Scientist: The target is a DUF1795 domain-containing protein from Cyanobacteriota.

Target sequence: MAYWSKFTYEKSTYIIDLDTISAFSSELGNKRITFWLPNSSQPIILNPQGNQEAYKQVLDYLKKTIDRNSKGSWIKINYDRKEFAIDLSRISFFACEQNGRLISFCLPDSATNIILMREGNSDDYQKILDYIKNTTGHSLL

Starting nanobody, numbered sequentially along the chain: QVQLVETGGGLVQPGGSLRLSCTASGFITLDNIITWYRQAPGKQRELVAVILLRSGAHNYTDSVRGRFTISRDNTKNMVYLQMNSLKPEDTAVYYCNVVNSDSWGQGTQVTVSS

Predicted structure:
């Protein structure tokens, strides 16, 4: 299955299968959306005014993918003043420290590390624990 | 063995600021995770903030989020905790530690009172 999107970004024309994207982030203050192309260190950063067509296409994709049936793989978390939508099926490892008090993982197509604390983001932390148990059969706790 | 030394504590008025430093000697790697804890008299040590040295990814407990900022300088083997808008309930001995280390430093006293 694929979700092909075509748009111009910074003078280049992209044809992107959005189903290959592992994470999106949205800044709470300026509504920019960031995602990373597979195997790329350079993000695509969409501004609602400056990148209207691409922004609309990515929002439409997020609505269809995350809001409708992403419970087994896609989650939303708030981290570092951003909202992230992450396809957990694309995460290759989760590290648990201090008897499960800390869980960390990396987004595969960016330099972004996420670390969650049981005491600080308990709902988001629990989403990660539930995913790991339900998908792998292992408990980090 | 890694030795961590906490500095920068002191007496400050409510609403004031302090910057704590955590200096590492001995071997640490960029895969290490550094935590700040605090312990008020008669209470258990509580986690305050955490940082991954390689990426700088960090997090905070809800009681300090928005007031405290953890950061690091890997070239100096230092981790910092900038504490703003301090409240009397922030009064504690503050410790930094490497995750999974049983070796604790002396800590640095932060006292917030008028």
């Amino acid at each position: 299955m694929a979700y092909w999107s075509k748009f111009t970004y910074e003078k280049s024309t992209y044809i992107i299968d959005l189903d290959t994207i592992s994470a999106f982030s949205s800044e709470l203050g300026n509504k920019r959306i960031t995602f990373w192309l597979p195997n790329s260190s350079q993000p695509i950063i969409l501004n609602p005014q400056g990148n209207q067509e691409a922004y609309k296409q990515v929002l439409d994709y997020l609505k269809k993918t995350i809001d409708r049936n992403s419970k087994g793989s896609w989650i939303k978390i708030n981290y570092d003043r951003k909202e992230f939508a992450i396809d957990l099926s694309r995460i290759s490892f989760f590290a648990c420290e201090q008897n499960g008090r800390l869980i960390s993982f990396c987004l595969p197509d960016s330099a972004t590390n996420i670390i969650l604390m049981r005491e600080g983001n308990s709902d988001d932390y629990q989403k990660i624990l539930d995913y790991i148990k339900n998908t792998t059969g292992h408990s980090l706790l | 063995q890694v030795q961590l030394v906490e500095t920068g504590g002191g007496l400050v008025q409510p609403g004031g600021s302090l910057r704590l430093s955590c200096t590492a000697s001995g071997f640490i790697t960029l895969d290490n995770i550094i935590t700040w804890y605090r312990q008020a008299p008669g209470k258990q040590r509580e986690l305050v903030a955490v940082i991954l040295l390689r990426s700088g990814a960090h997090n905070y407990t809800d009681s300090v989020r928005g007031r405290f900022t953890i950061s690091r300088d890997n070239t100096k083997n230092m981790v910092y905790l900038q504490m703003n808008s301090l409240k009397p309930e922030d009064t504690a001995v503050y410790y930094c530690n490497v995750v999974n280390s049983d070796s604790w430093g002396q800590g640095t006293q932060v006292t917030v009172s008028s």

Colleague: All the structures and outcomes here come from a structural model, so they are plausible predictions that no measurement has verified.

Scientist: What happens with L52M in the nanobody's CDR2 and N100D in its CDR3?

Colleague: The variant ranks higher than the start and becomes the reference. Binder L52 touched target N113 and I115; the flexible methionine keeps I115 and reaches S104 instead. D100 gives up a hydrogen bond to target E97 and leaves like charges close together, which looks unfavorable. The gain may come from M52, or from new hydrogen bonds that binder D62 and R65 make to target N121.

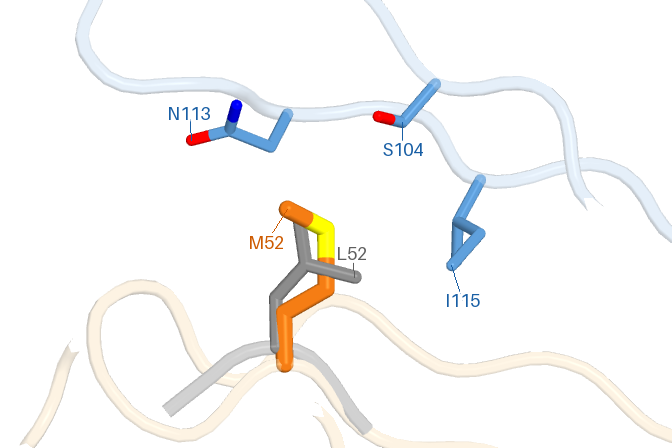
L52M beside target S104, N113 and I115, with the old side chain gray, the new one orange and target residues blue. Here and below, any dashes link polar atoms that lie close in one sampled model; a bond that most other predictions lack is treated as absent in the text.

Scientist: With those carried forward, what about I33F in CDR1 and M52F?

Colleague: Predicted affinity falls sharply. Binder F33 keeps target I115 and adds S104, but F52 leaves both for N113. Binder V50 also loses I115. Two rigid rings may be hard to fit around this patch of target strand.

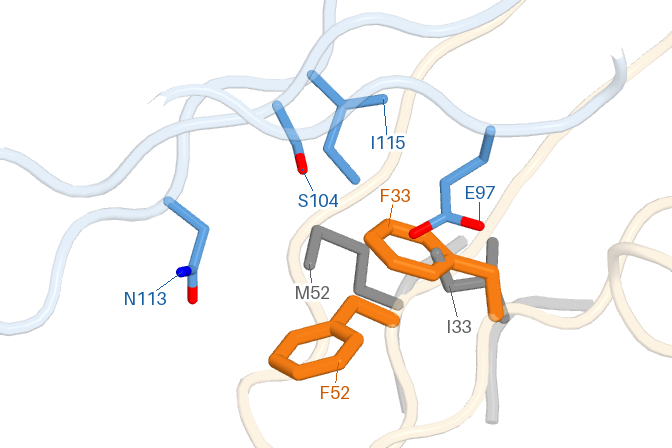
I33F and M52F with target E97, S104, N113 and I115.

Scientist: And I33A together with V99L in CDR3?

Colleague: That ranks lower than the reference. The pose shifts, and the small A33 touches target Q98 instead of I115. L99 keeps Q98 and trades E97 for R101 and L102. Binder V50 loses I115 too, and Y37 loses its hydrogen bond to target Q98, so the new contacts apparently don't repay the old ones.

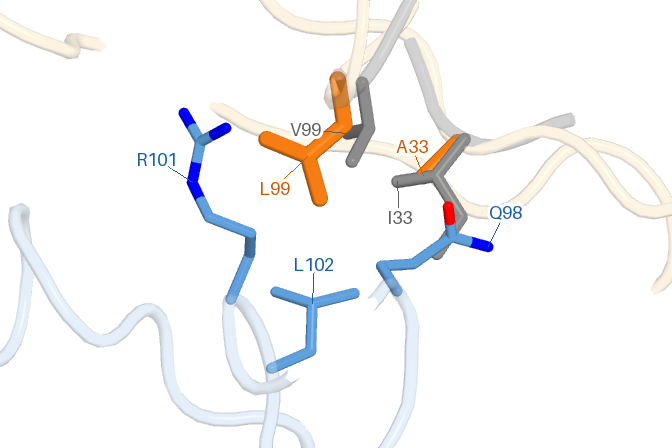
V99L and I33A near target Q98, R101 and L102, with the old binder laid onto the new pose.

Scientist: How do S55H and N59E, both in CDR2, compare?

Colleague: Predicted affinity is about unchanged, so the reference stays. H55 adds a hydrogen bond to target N113. E59 lies along target I115, L116 and M117, but lacks the asparagine's hydrogen bond to the I115 backbone. Binder D62 and R65 lose their bonds to target N121. Gains and losses may simply cancel.

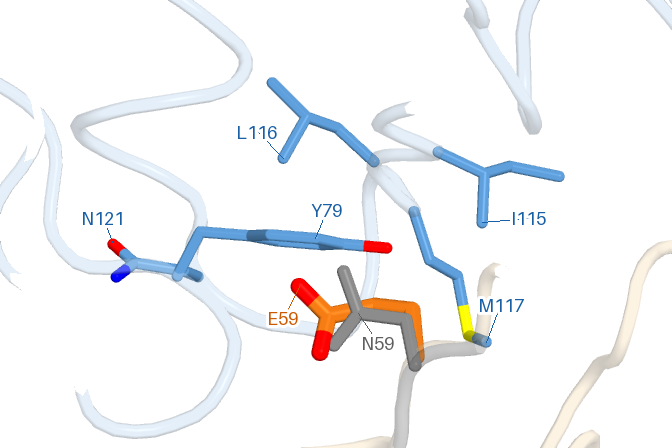
N59E with target Y79, I115, L116, M117 and N121.

Scientist: Suppose the swaps are I33L and V99A.

Colleague: The modelled interaction gets weaker. Leucine is as large as isoleucine but branches differently, and L33 moves from target I115 to E97, a poorer partner for a hydrocarbon. The shorter A99 keeps target Q98 but no longer reaches E97. Binder V50 again leaves I115, so reduced nonpolar contact there is a plausible cost.

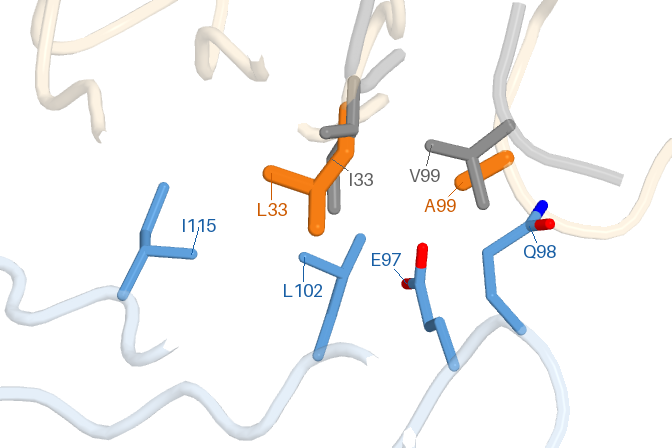
V99A and I33L among target E97, Q98, L102 and I115.

Scientist: What do A57S and H58V do in CDR2?

Colleague: Their predicted effect is strongly negative. S57 gains a hydrogen bond to the backbone of target N113. V58 keeps the backbone bond to target Y79, but its nonpolar side chain cannot replace histidine's hydrogen bond to D80. That loss is a likely contributor, along with the bonds to target N121 that binder D62 and R65 give up.

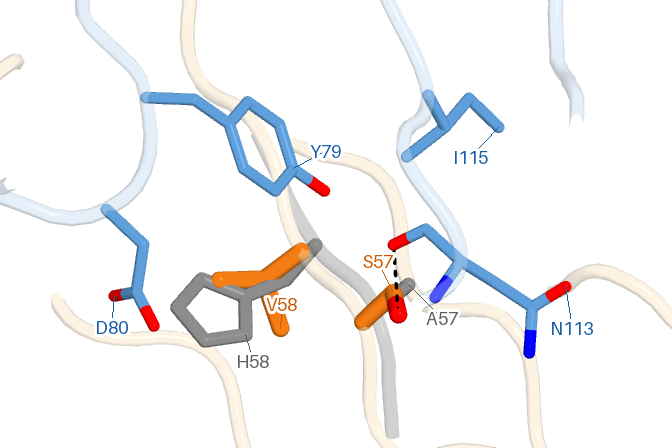
A57S and H58V with target Y79, D80, N113 and I115.

Scientist: Where does S55N with D100K land?

Colleague: It ranks lower. N55 hydrogen-bonds to target N113, and K100 turns the like-charge pairing with target E97 into a salt bridge. Both look attractive, yet binder I33 loses target I115, M52 loses S104, and D62 loses its bond to the N121 backbone. Fixing a local charge mismatch doesn't guarantee a better interface overall.

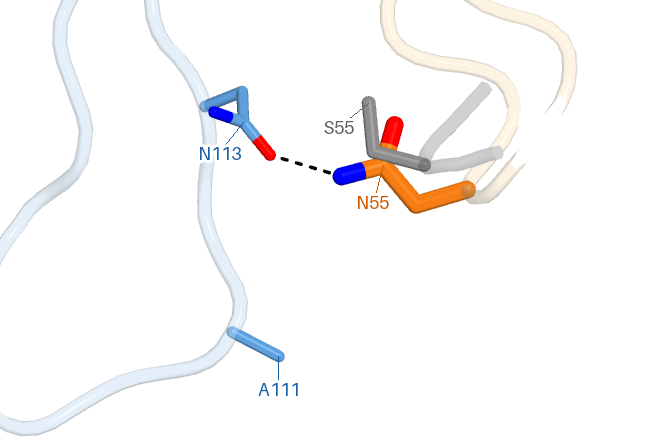
S55N near target A111 and N113.

Scientist: What about V50F and A57D in CDR2?

Colleague: Predicted affinity rises, and this variant becomes the reference. F50 meets the same target L102, I115 and M117 as valine did, and its larger ring probably covers that hydrophobic patch more fully. D57 hydrogen-bonds to target N113, which alanine only touched, and also contacts I115. The pose shifts: binder Y37 bonds to target E119 instead of Q98, I33 moves from I115 to Q98, and D100 now forms a salt bridge with target R101. Neither swap can take the credit alone.

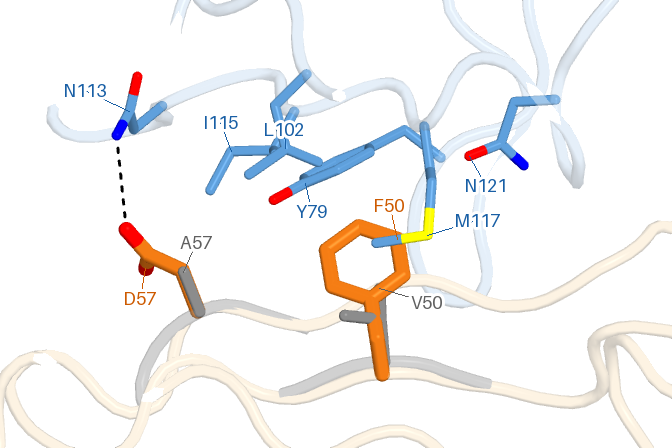
V50F and A57D with target Y79, L102, N113, I115, M117 and N121, the old binder laid onto the new pose.

Scientist: Building on that reference, what comes of F50W and N59Y?

Colleague: The modelled interaction gets much weaker, and the nanobody adopts a different pose. W50 keeps target M117 but abandons L102 and I115, touching G120 and bonding to the E119 backbone. In the reference, binder N59 hydrogen-bonds to target N121 and the backbones of D80 and I115. Y59 loses all that and rests against E119 and G120. The bigger rings may not fit the original arrangement.

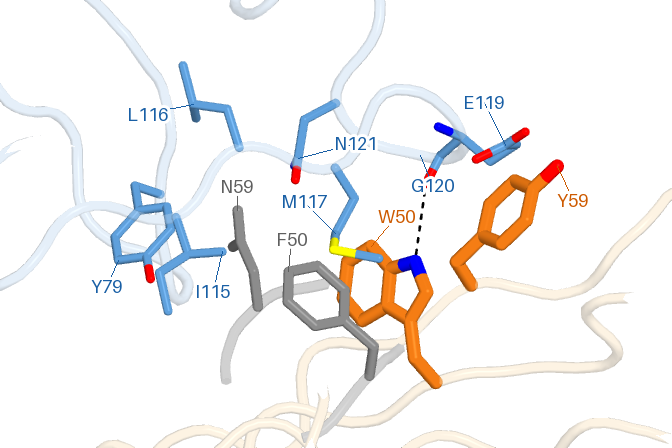
F50W and N59Y with target Y79, I115, M117, E119, G120 and N121.

Scientist: And I33L with T35R, both in CDR1?

Colleague: The predicted effect is negative. L33 moves from target Q98 to M117. Binder T35 only grazed M117, whereas R35 forms a salt bridge with target E119. Meanwhile binder D57 loses contact with target I115. The contacts don't clearly explain the drop, though placing a large charged group beside a hydrophobic patch may be costly.

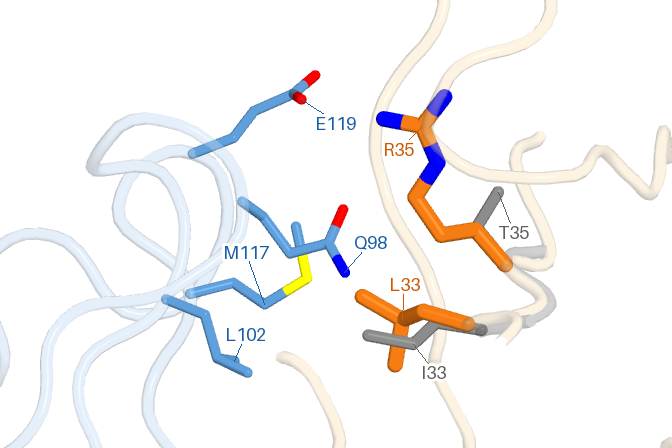
I33L and T35R near target Q98, L102, M117 and E119.

Scientist: How does D57R fare alongside V99A?

Colleague: It ranks far lower. R57 still touches target I115, but reverses the charge and loses aspartate's hydrogen bond to N113. Binder V99 sat against target Q98 and R101, which alanine hardly reaches. Both CDR2 and CDR3 appear to loosen their hold.

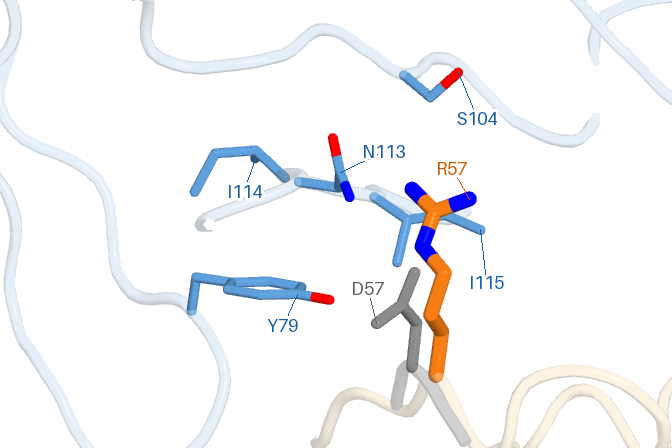
D57R with target Y79, S104, N113, I114 and I115.

Scientist: What if the swaps are F50M and N59H?

Colleague: Predicted affinity drops steeply, and the model cannot place the nanobody reliably, so there are no new contacts to read. Methionine lacks the flat ring that covered target L102, I115 and M117. Histidine can hydrogen-bond, but may not reproduce the geometry of asparagine's bonds to the target backbone.

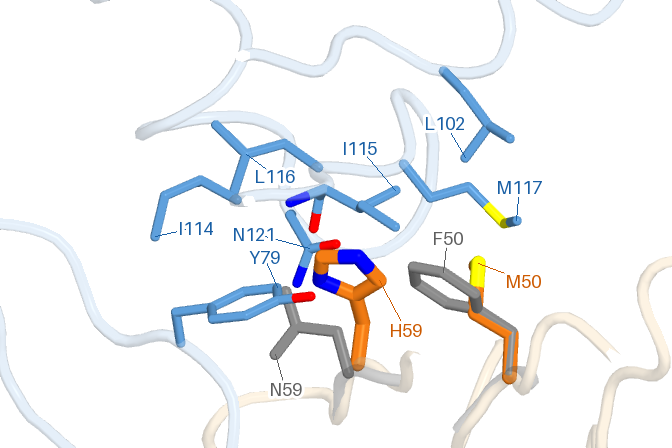
N59H and F50M laid onto the reference pose, near target Y79, L102, I115, M117 and N121.

Scientist: What does the model make of D57I with D100N?

Colleague: The variant ranks far lower, with its position on the target uncertain. Isoleucine's side chain cannot make the hydrogen bond to target N113. Asparagine nearly matches aspartate in shape but has no charge for the salt bridge with target R101. Either loss could matter.

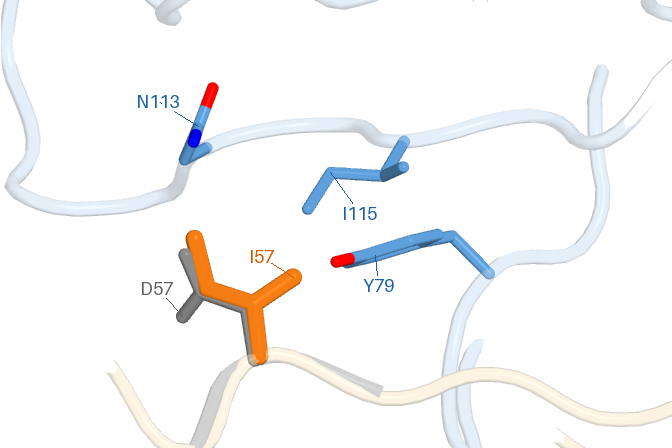
D57I laid onto the reference pose, beside target Y79, N113 and I115.

Scientist: And H58N paired with D100L?

Colleague: The predicted effect is large and negative, and no dependable pose emerges. Binder H58 both lay against target D80 and hydrogen-bonded to it, which the smaller asparagine may not manage. Leucine offers target R101 no counter-charge.

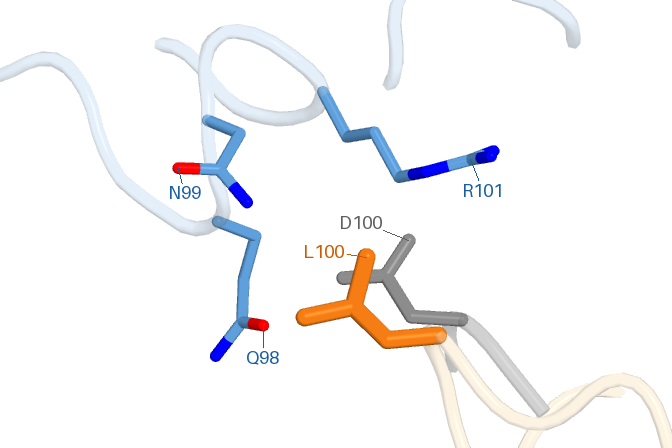
D100L laid onto the reference pose, with target Q98, N99 and R101.

Scientist: How about D57S and D100H?

Colleague: Again the modelled interaction is much weaker, and the placement is unresolved. Serine is polar but shorter than aspartate, so it might miss the bond D57 made to target N113. Histidine is mostly neutral and cannot supply a negative charge opposite target R101. Polarity alone seems insufficient for this pair of positions.

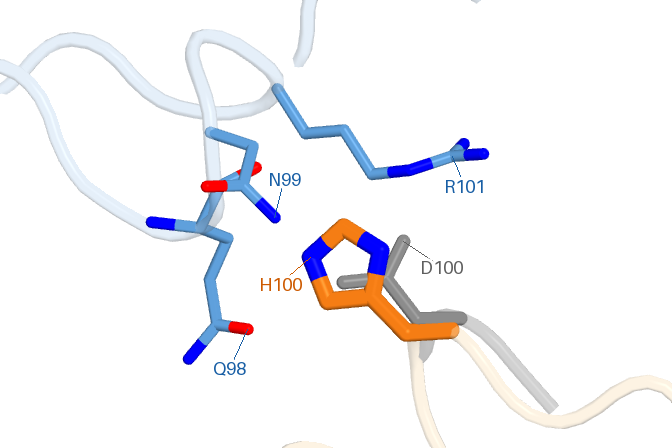
D100H laid onto the reference pose, near target Q98, N99 and R101.

Scientist: What happens when I33F accompanies D100N?

Colleague: Predicted affinity falls a long way, without a trustworthy pose. Binder D57 is untouched here, so losing it is not required for such a drop. The missing salt bridge to target R101 is a suspect, but phenylalanine could also crowd the spot where binder I33 met target Q98.

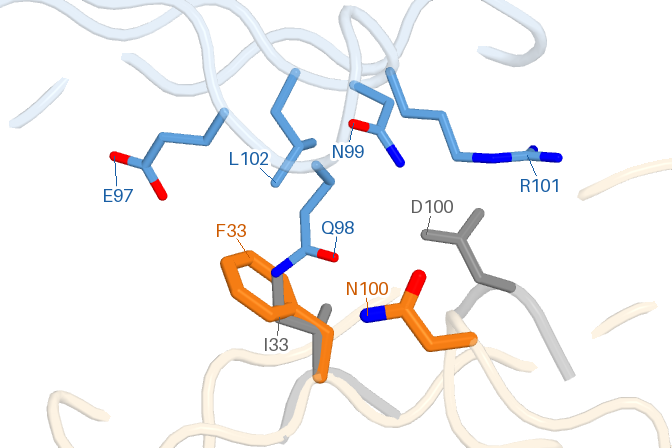
D100N and I33F laid onto the reference pose, with target E97, Q98, N99, R101 and L102.

Scientist: What about D57G with D100F?

Colleague: That ranks far below the reference, and the model is unsure where the nanobody sits. Glycine removes the side chain that met target N113 and I115, and makes CDR2 more flexible. Phenylalanine can stack against arginine in principle, but here nothing suggests it replaces the charge pairing with target R101.

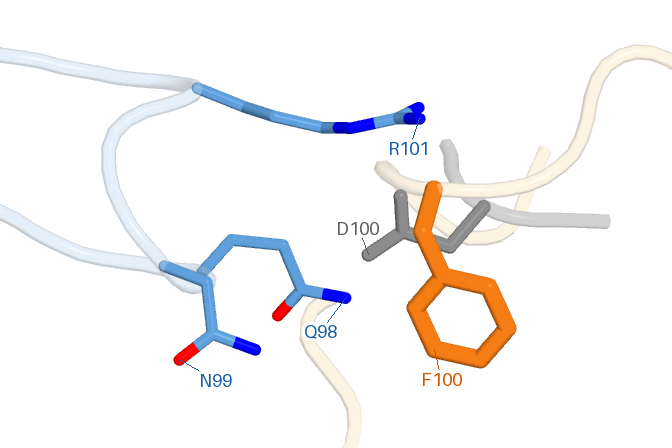
D100F beside target Q98, N99 and R101.

Scientist: And D57Y with D100T?

Colleague: The predicted effect is strongly negative, again with no reliable placement. Both new residues carry hydroxyls, but tyrosine is probably too long to bond to target N113 as aspartate did, and threonine presents no charge to target R101. The reference stays.

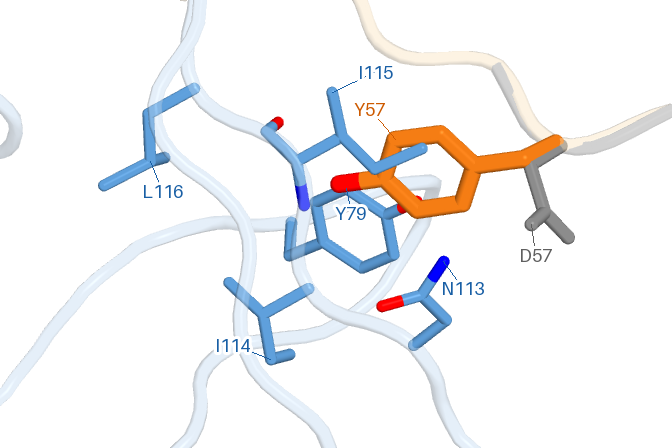
D57Y laid onto the reference pose, with target Y79, N113, I114, I115 and L116.

Scientist: Which design comes out best overall?

Colleague: The one carrying V50F, L52M, A57D and N100D. It ranks far higher than the start, and its predicted interface is confident.

Final sequence: QVQLVETGGGLVQPGGSLRLSCTASGFITLDNIITWYRQAPGKQRELVAFIMLRSGDHNYTDSVRGRFTISRDNTKNMVYLQMNSLKPEDTAVYYCNVVDSDSWGQGTQVTVSS

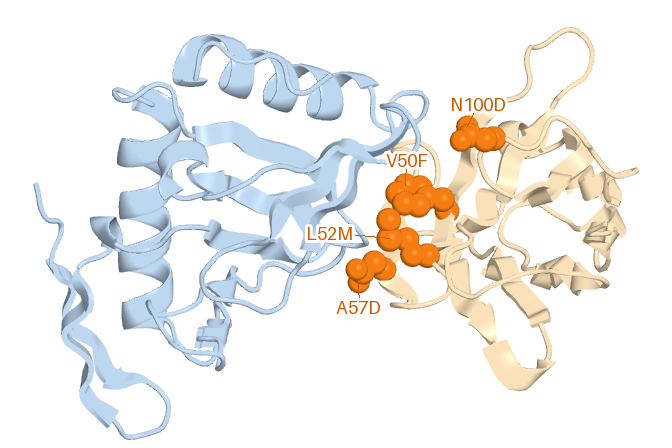
The whole final complex, with the target pale blue, the binder pale orange and side chains that differ from the start as orange spheres.

Scientist: So what does this target want from a binder?

Colleague: The predictions favor nonpolar cover for target L102, I115 and M117, with phenylalanine at binder position 50, flanked by L47 and M52. Around that core they favor specific polar partners: binder D57 for target N113, H58 for Y79 and D80, and N59 for N121 and the backbones of D80 and I115. In CDR3, they favor a negative charge at 100 facing target R101. Binder I33 and V99 supply branched, medium-sized side chains against target Q98.

The framework contributes too. Binder Y37 hydrogen-bonds to target E119, while Y60, D62, R65, G66, F68 and T69 engage the region of target N78, D80, R81 and N121.

The swaps all came in pairs, so individual preferences remain inferences. Still, the predictions argue against removing either aspartate from the final design, replacing H58, or putting rings at 33, 52 or 59. Variants with tryptophan or methionine at 50 also rank far lower. Avoid judging a swap by a new salt bridge or hydrogen bond alone, especially when contact with target I115 is lost in exchange.